# Fitting a minibinder to an integrase

The surface this binder covered, on an integrase from Hyphomicrobiales, was a stretch of helices and loops with a hydrophobic patch beside several basic side chains. The binder, 64 residues long, faced it mainly with its third and fourth helices. All structures and changes in binding here came from computation, and none were measured.

Target: MKQASVPTEAEFKRLAAVVSQGRYGPRNRMALMLSYLAGLRVGEIASLRWSDLLDGEGKVREQLRLTAAVTKGGHARVVFLNARLRREIEQYRSSLPSSPPREQPVLVTQKRAAFSANTLCQLMGGWYDQAGLEGGSSHSGRRWFITRLAHAGISPKAIMMLAGHRHLSTTQRYIDVNDEMMRLAVEIL

Starting binder: MAEIFASMTPEELRQFLRQFDDNPEDLIALLREFRRNDFEAFLAFFDALDRLDDEDDRRRRRRR

Folding the sequences together gives this model.
């Protein structure tokens, strides 16, 4: 099979239940929800800092600007956080023993260090095995994100922008998709 | 069409995208057709874009 399968809603709920259990349940759930509800790539999830998710007053942002580390390409992209994902972020923050420093990774290993993309990818792949979901991988959340938007009729241009694809920067801009349209699109998730 | 995108190298995808440089709305129209008539091709295209982005990121890291 040349493509990862797209989990059904029931399979996503089962996966979420599986990853939420155990010693690192809240962290693992946060990673899953970022993948499924914001369409983030595994490397983007691994790179997030609390300052990316929280404004200067500590409130969860409605959108964030991913300023990829300068060593990773330097291209910014905007990500929209729907109400469901913002509640998940608040729940995760509340599960921590104290307010995290703004520069601390959102997802930390046992030693309070950031995941590498490869390590997070392997961790996420293990969740699919644990949940009995064949063909799942760290990419299944992005496929789910894209699929749900497409089935709701969101234009392919908006989906490409929401998924953060850089190769559209040279595309002629005819019917622009503005920030408000993108913000509302993700609320269907 | 899904199999074609699934097997594309990053360079092949880049060449494919260049066909739309002068008419980017043709790519959007094609993707609407895939969404309607060949959803596996629609998803495979986005997977191929991810591979292209990953390859470009790896090339930047190797230069450093």
């Amino acid at each position: 099979m040349k493509q990862a399968s797209v989990p059904t809603e029931a399979e996503f709920k089962r996966l979420a239940a599986v990853v939420s259990q155990g010693r690192y349940g809240p962290r693992n759930r946060m990673a899953l929800m970022l993948s499924y509800l914001a369409g983030l790539r595994v490397g983007e999830i691994a790179s997030l800092r609390w300052s990316d998710l929280l404004d200067g007053e500590g409130k969860v942002r409605e959108q964030l600007r991913l300023t990829a580390a300068v060593t990773k390409g330097g291209h910014a992209r905007v990500v929209f956080l729907n109400a469901r994902l913002r509640r998940e972020i608040e729940q995760y923050r509340s599960s921590l023993p104290s307010s995290p420093p703004r520069e601390q990774p959102v997802l930390v290993t046992q030693k309070r260090a950031a995941f590498s993309a490869n390590t997070l990818c392997q961790l996420m792949g293990g969740w699919y095995d644990q949940a009995g979901l064949e063909g799942g991988s760290s990419h299944s959340g992005r496929r789910w994100f894209i699929t749900r938007l497409a089935h709701a009729g969101i234009s392919p241009k908006a989906i490409m922008m929401l998924a953060g694809h850089r190769h559209l920067s040279t595309t002629q801009r005819y019917i622009d998709v503005n920030d408000e349209m993108m913000r509302l699109a993700v609320e269907i998730l | 069409m899904a199999e074609i995108f699934a097997s594309m190298t990053p360079e092949e995808l880049r060449q494919f995208l260049r066909q739309f440089d002068d008419n980017p709305e043709d790519l959007i129209a094609l993707l609407r057709e895939f969404r309607r008539n060949d959803f596996e091709a629609f998803l495979a295209f986005f997977d191929a874009l991810d591979r292209l982005d990953d390859e470009d990121d790896r090339r930047r890291r190797r230069r450093r």

Each trial made one or more replacements in the running best, initially this starting binder.

## Where the third and fourth helices meet

With E40N in the sequence, predicted affinity was essentially unchanged. Binder E40 had only grazed target R143, and asparagine made no lasting contact, suggesting that this charge mattered little. The starting design stayed.

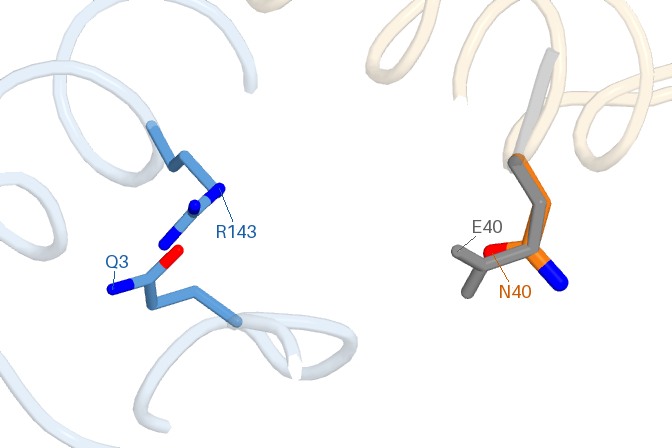
E40N near target Q3 and R143, with the old side chain gray, the new one orange and target residues blue. Throughout, dashed lines are the polar contacts of just the one model drawn; the text goes by what most predictions agree on, which may be fewer bonds.

The next trial, R35F, was computed to stabilize binding. The arginine, on the third helix, had touched target A150 and hydrogen-bonded to the backbone of I154. Phenylalanine gave up that bond but lay against A150, P156 and I159, nonpolar neighbors that plausibly suited its ring. The binder shifted, and this became the running best.

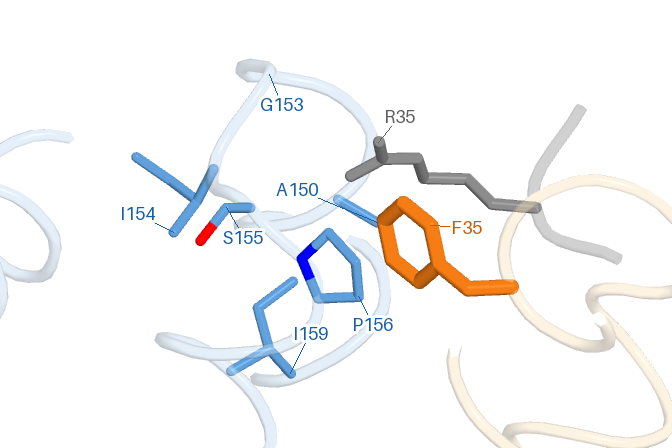
R35F among target A150, I154, P156 and I159.

By the model's reckoning, A2V, F39L, L49E and D53E together made a far weaker binder. Binder F39 had covered target T147 and A150, L49 had touched H165 and L168, and D53 had formed salt bridges with R41 and R166. The variant could not be placed reliably, so its contacts offered no explanation. It was dropped.

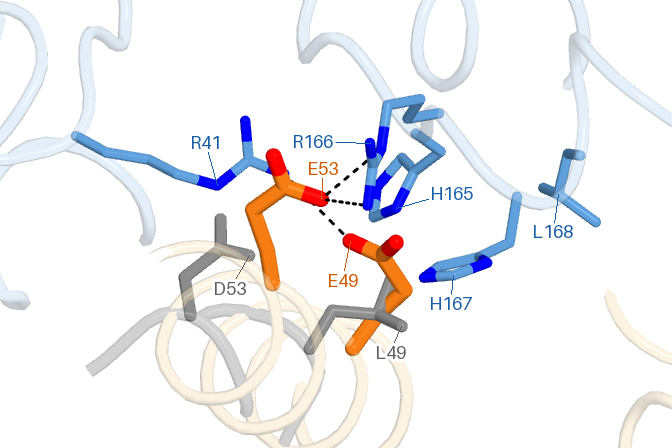
D53E and L49E near target R41, H165, R166 and L168.

## The face of the third helix

The variant with I28F, F39M and D54E showed poorer predicted binding and was set aside. The binder shifted, and position 28 traded target T171, Y174 and I175 for P156, K157 and M160. Methionine at 39 only brushed the target, while position 54 lost its hydrogen bond to target H139.

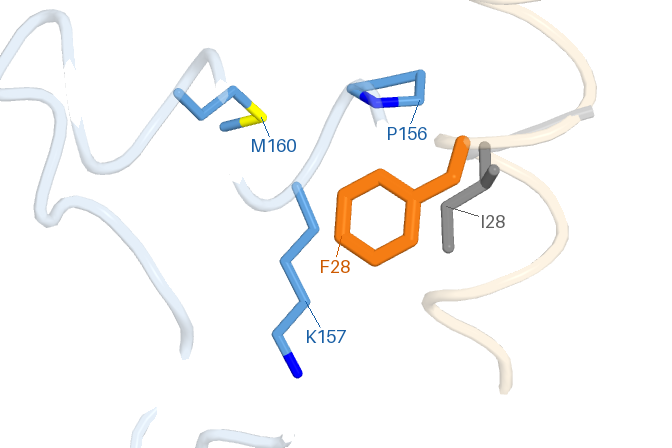
I28F by target P156, K157 and M160, with the old binder laid onto the new pose.

Once I28F alone was in the sequence, expected affinity was far lower. The ring again left the isoleucine's partners for target K157 and M160, and binder P24 and E25 lost contacts with T171 and Y174 on the target. The larger side chain apparently did not fit the existing arrangement, and the running best stood.

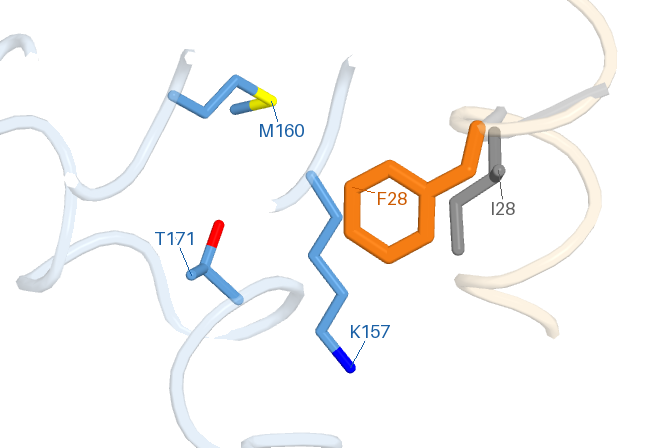
I28F by target K157, M160 and T171, with the old binder laid onto the new pose.

For I28F with F35Q and D57L, the computed verdict was stabilizing. Binder F28 again met target K157 and M160, but now glutamine at 35 hydrogen-bonded to the target backbone at A150 and I154. Leucine at 57 rested against target K72 and G73, and in the shifted pose binder E25 gained a salt bridge to K157.

All three were carried forward. A replacement predicted to be costly alone had become part of an improvement, so its value seemed to depend on its company, though the contributions could not be separated.

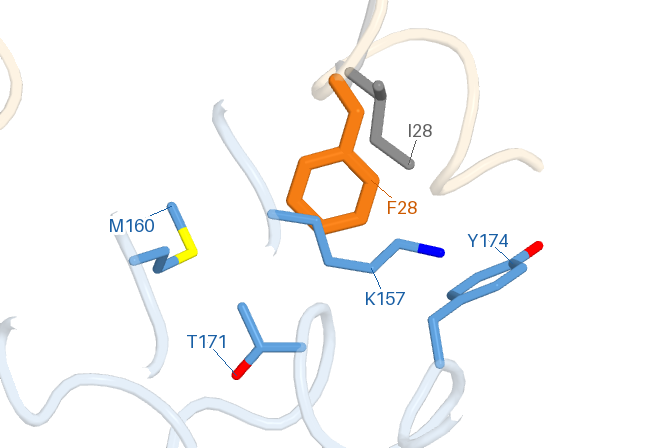
I28F among target K157, M160, T171 and Y174, with the old binder laid onto the new pose.

## The hydrophobic patch

The model judged D21L, F28M, F39Y and F46L a far weaker binder than the running best. Three phenylalanines had changed, including F46 on the fourth helix, which had nestled among target I146, I159, M160 and H165. A smaller leucine might have left a gap, but no trustworthy structure emerged to show it. Nothing was kept.

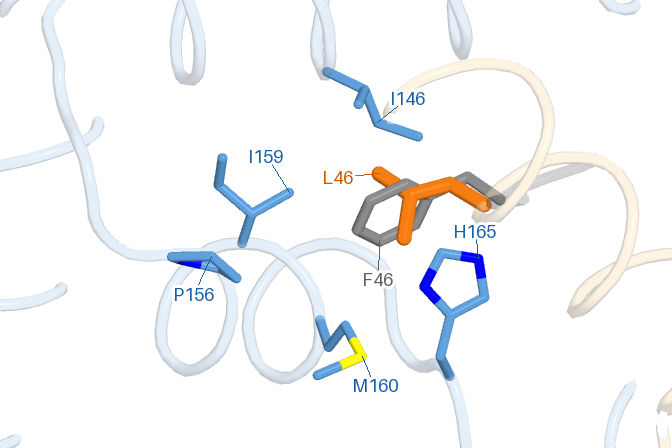
F46L among target I146, I159, M160 and H165.

The F28Y, F42L, F46Y and D53S variant showed much poorer modelled binding and was discarded. Leucine at 42 scarcely reached target A150, where phenylalanine had also covered P156 and I159. Tyrosine at 46 gained a hydrogen bond to the target's P156 backbone but lost H165, and serine at 53 reduced a salt bridge with target R41 to a hydrogen bond. Thinner packing and the lost charge could both have contributed.

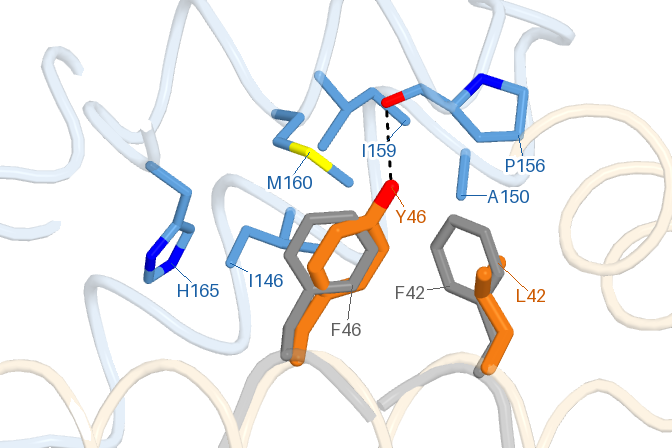
F46Y and F42L against target I146, A150, P156, I159 and M160.

With F28L, L31Y, F45Y and F46L in place, predicted affinity fell sharply. Binder F28 and F46 had both lain against target M160, and L31 against P156, while F45 had no regular partner. Again there was no dependable structure to explain the result, and the running best remained.

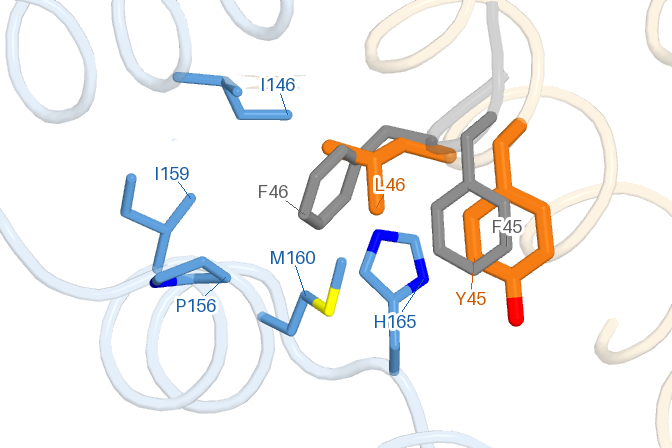
F46L and F45Y near target I146, I159, M160 and H165.

## The rim and the fourth helix

D21S, L27M and R60Q were computed to be neutral for binding and were not adopted. Serine at 21 lost faint contacts with target T170 and R173, methionine at 27 just reached M160, and glutamine at 60 skimmed the G73 loop much as arginine had. Such light contacts probably counted for little.

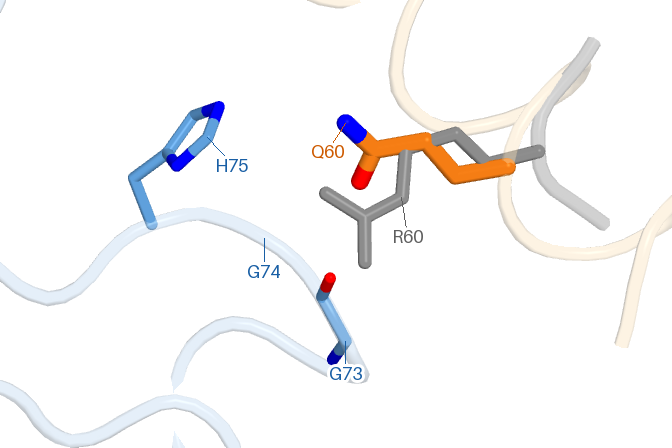
R60Q beside target G73, G74 and H75.

By the model's estimate, F39M, L43V, D53E and D54E made a stronger binder. Methionine kept the phenylalanine's contacts with target T147, A150 and H151, and position 43 moved from target I146 to R143. Binder E53 preserved the bonds to target R41 and H165, while E54 formed a new salt bridge with K72.

Glutamate reaches one carbon farther than aspartate, which may have helped in this pose, although D53E and D54E had each appeared in an earlier losing combination. All four replacements entered the running best.

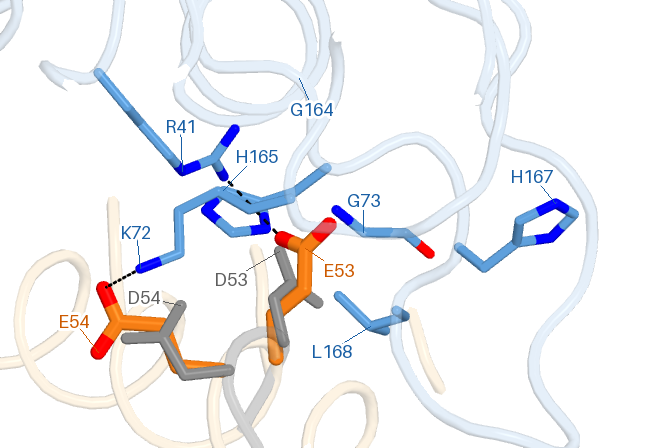
D53E and D54E near target R41, K72 and H165.

The E33R variant showed unchanged predicted binding and was left out. Neither side chain at this third-helix position engaged the target, which likely explained why reversing the charge made so little difference.

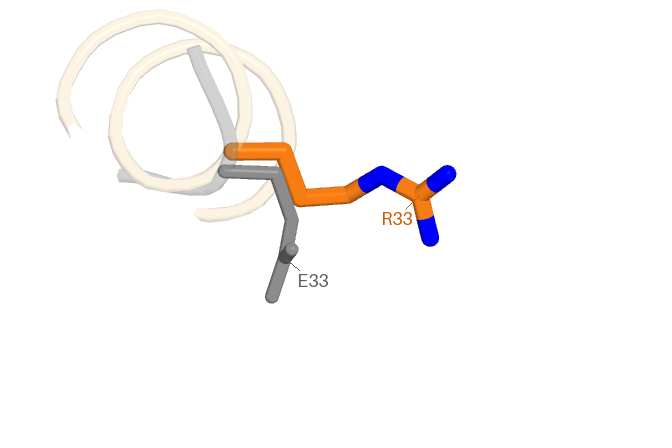
E33R, with no target residue close enough to be drawn.

Once M39W was introduced, expected affinity was far lower. Tryptophan touched the same target residues as methionine, T147, A150 and H151, while farther along the helix binder E53 lost its hydrogen bond to target H165. The bulky double ring may have disturbed the helix's seating, though the contacts hardly explained so large a drop. Methionine stayed.

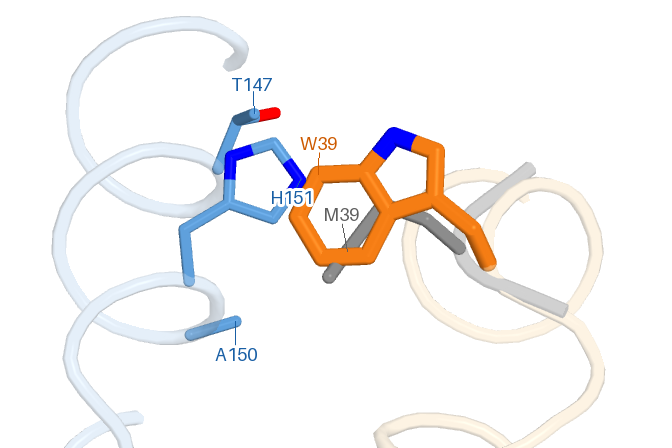
M39W against target T147, A150 and H151.

## Around the target's H165 loop

For L17W, D21S and L49F, the prediction was destabilizing. Tryptophan on the second helix reached target M160 and L168, and phenylalanine at 49 added L168 to the leucine's contact with H165. Serine at 21 lost only a glancing touch on target T171. The contacts did not account for the decline, and the variant was dropped.

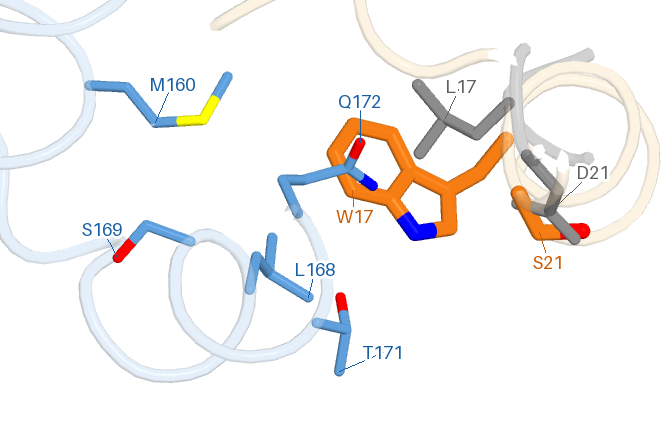
L17W and D21S near target M160, L168, S169 and T171.

The model rated L27F, L49Y and E53H a weaker binder than the running best, which stayed. Both new rings at 27 and 49 reached target M160, and the pose shifted. Histidine at 53 still touched target R41 but lacked the glutamate's salt bridge to it and hydrogen bond to H165. Those losses may have outweighed the added packing.

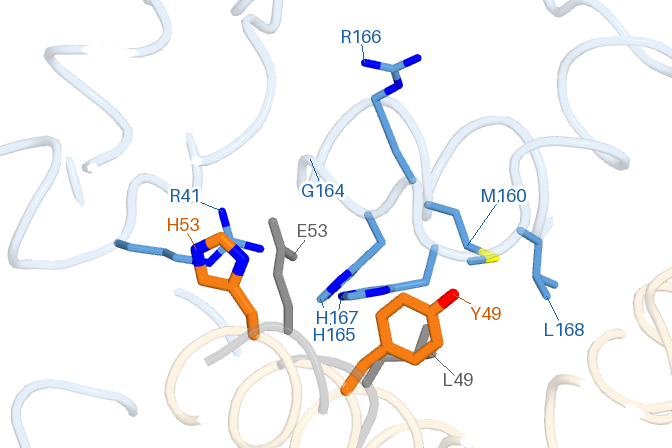
L49Y and E53H among target R41, M160, H165 and H167.

The R32K, L49H and D50N variant showed far poorer predicted binding and was not kept. Lysine at 32 still touched target P156, and histidine at 49 gained a hydrogen bond to H165. Binder D50, however, had formed salt bridges with target R41 and R142 and a hydrogen bond to H165, whereas neutral asparagine managed only a hydrogen bond to R142. The missing charge was a likely cause, though it was not tested alone.

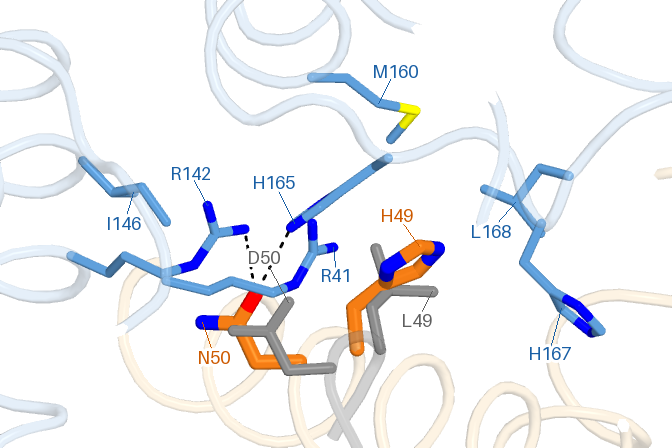
D50N and L49H near target R41, R142, H165 and L168.

## What the target wanted

The best design overall carried I28F, R35Q, F39M, L43V, D53E, D54E and D57L. It had a confidently modelled interface and was predicted to bind far better than the start.

Final binder: MAEIFASMTPEELRQFLRQFDDNPEDLFALLREFQRNDMEAFVAFFDALDRLEEEDLRRRRRRR

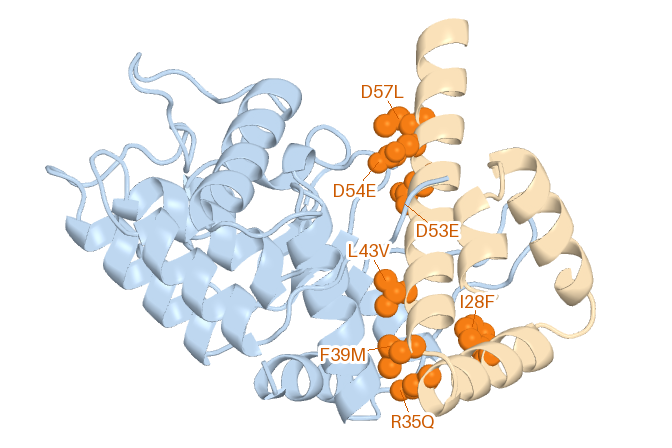
The final complex, with the target pale blue, the binder pale orange and side chains that differ from the start as orange spheres.

The predictions favored a hydrophobic center, with binder F42 and F46 covering target I146, P156, I159 and M160, and methionine at 39 over T147, A150 and H151. Phenylalanine at 28 was favored only alongside glutamine at 35, which bonded to the target backbone, and leucine at 57.

Around that center, they favored acids facing the target's basic residues: binder E25 at K157, D47 at R143, D50 at R41 and R142, E53 at R41, and E54 at K72.

They disfavored tryptophan at 39, and every combination that replaced F42 or F46, removed the charge at 50 or 53, or put a ring at 49, though those grouped trials could not assign blame to one position. The replacements at peripheral positions 33 and 40 made little predicted difference.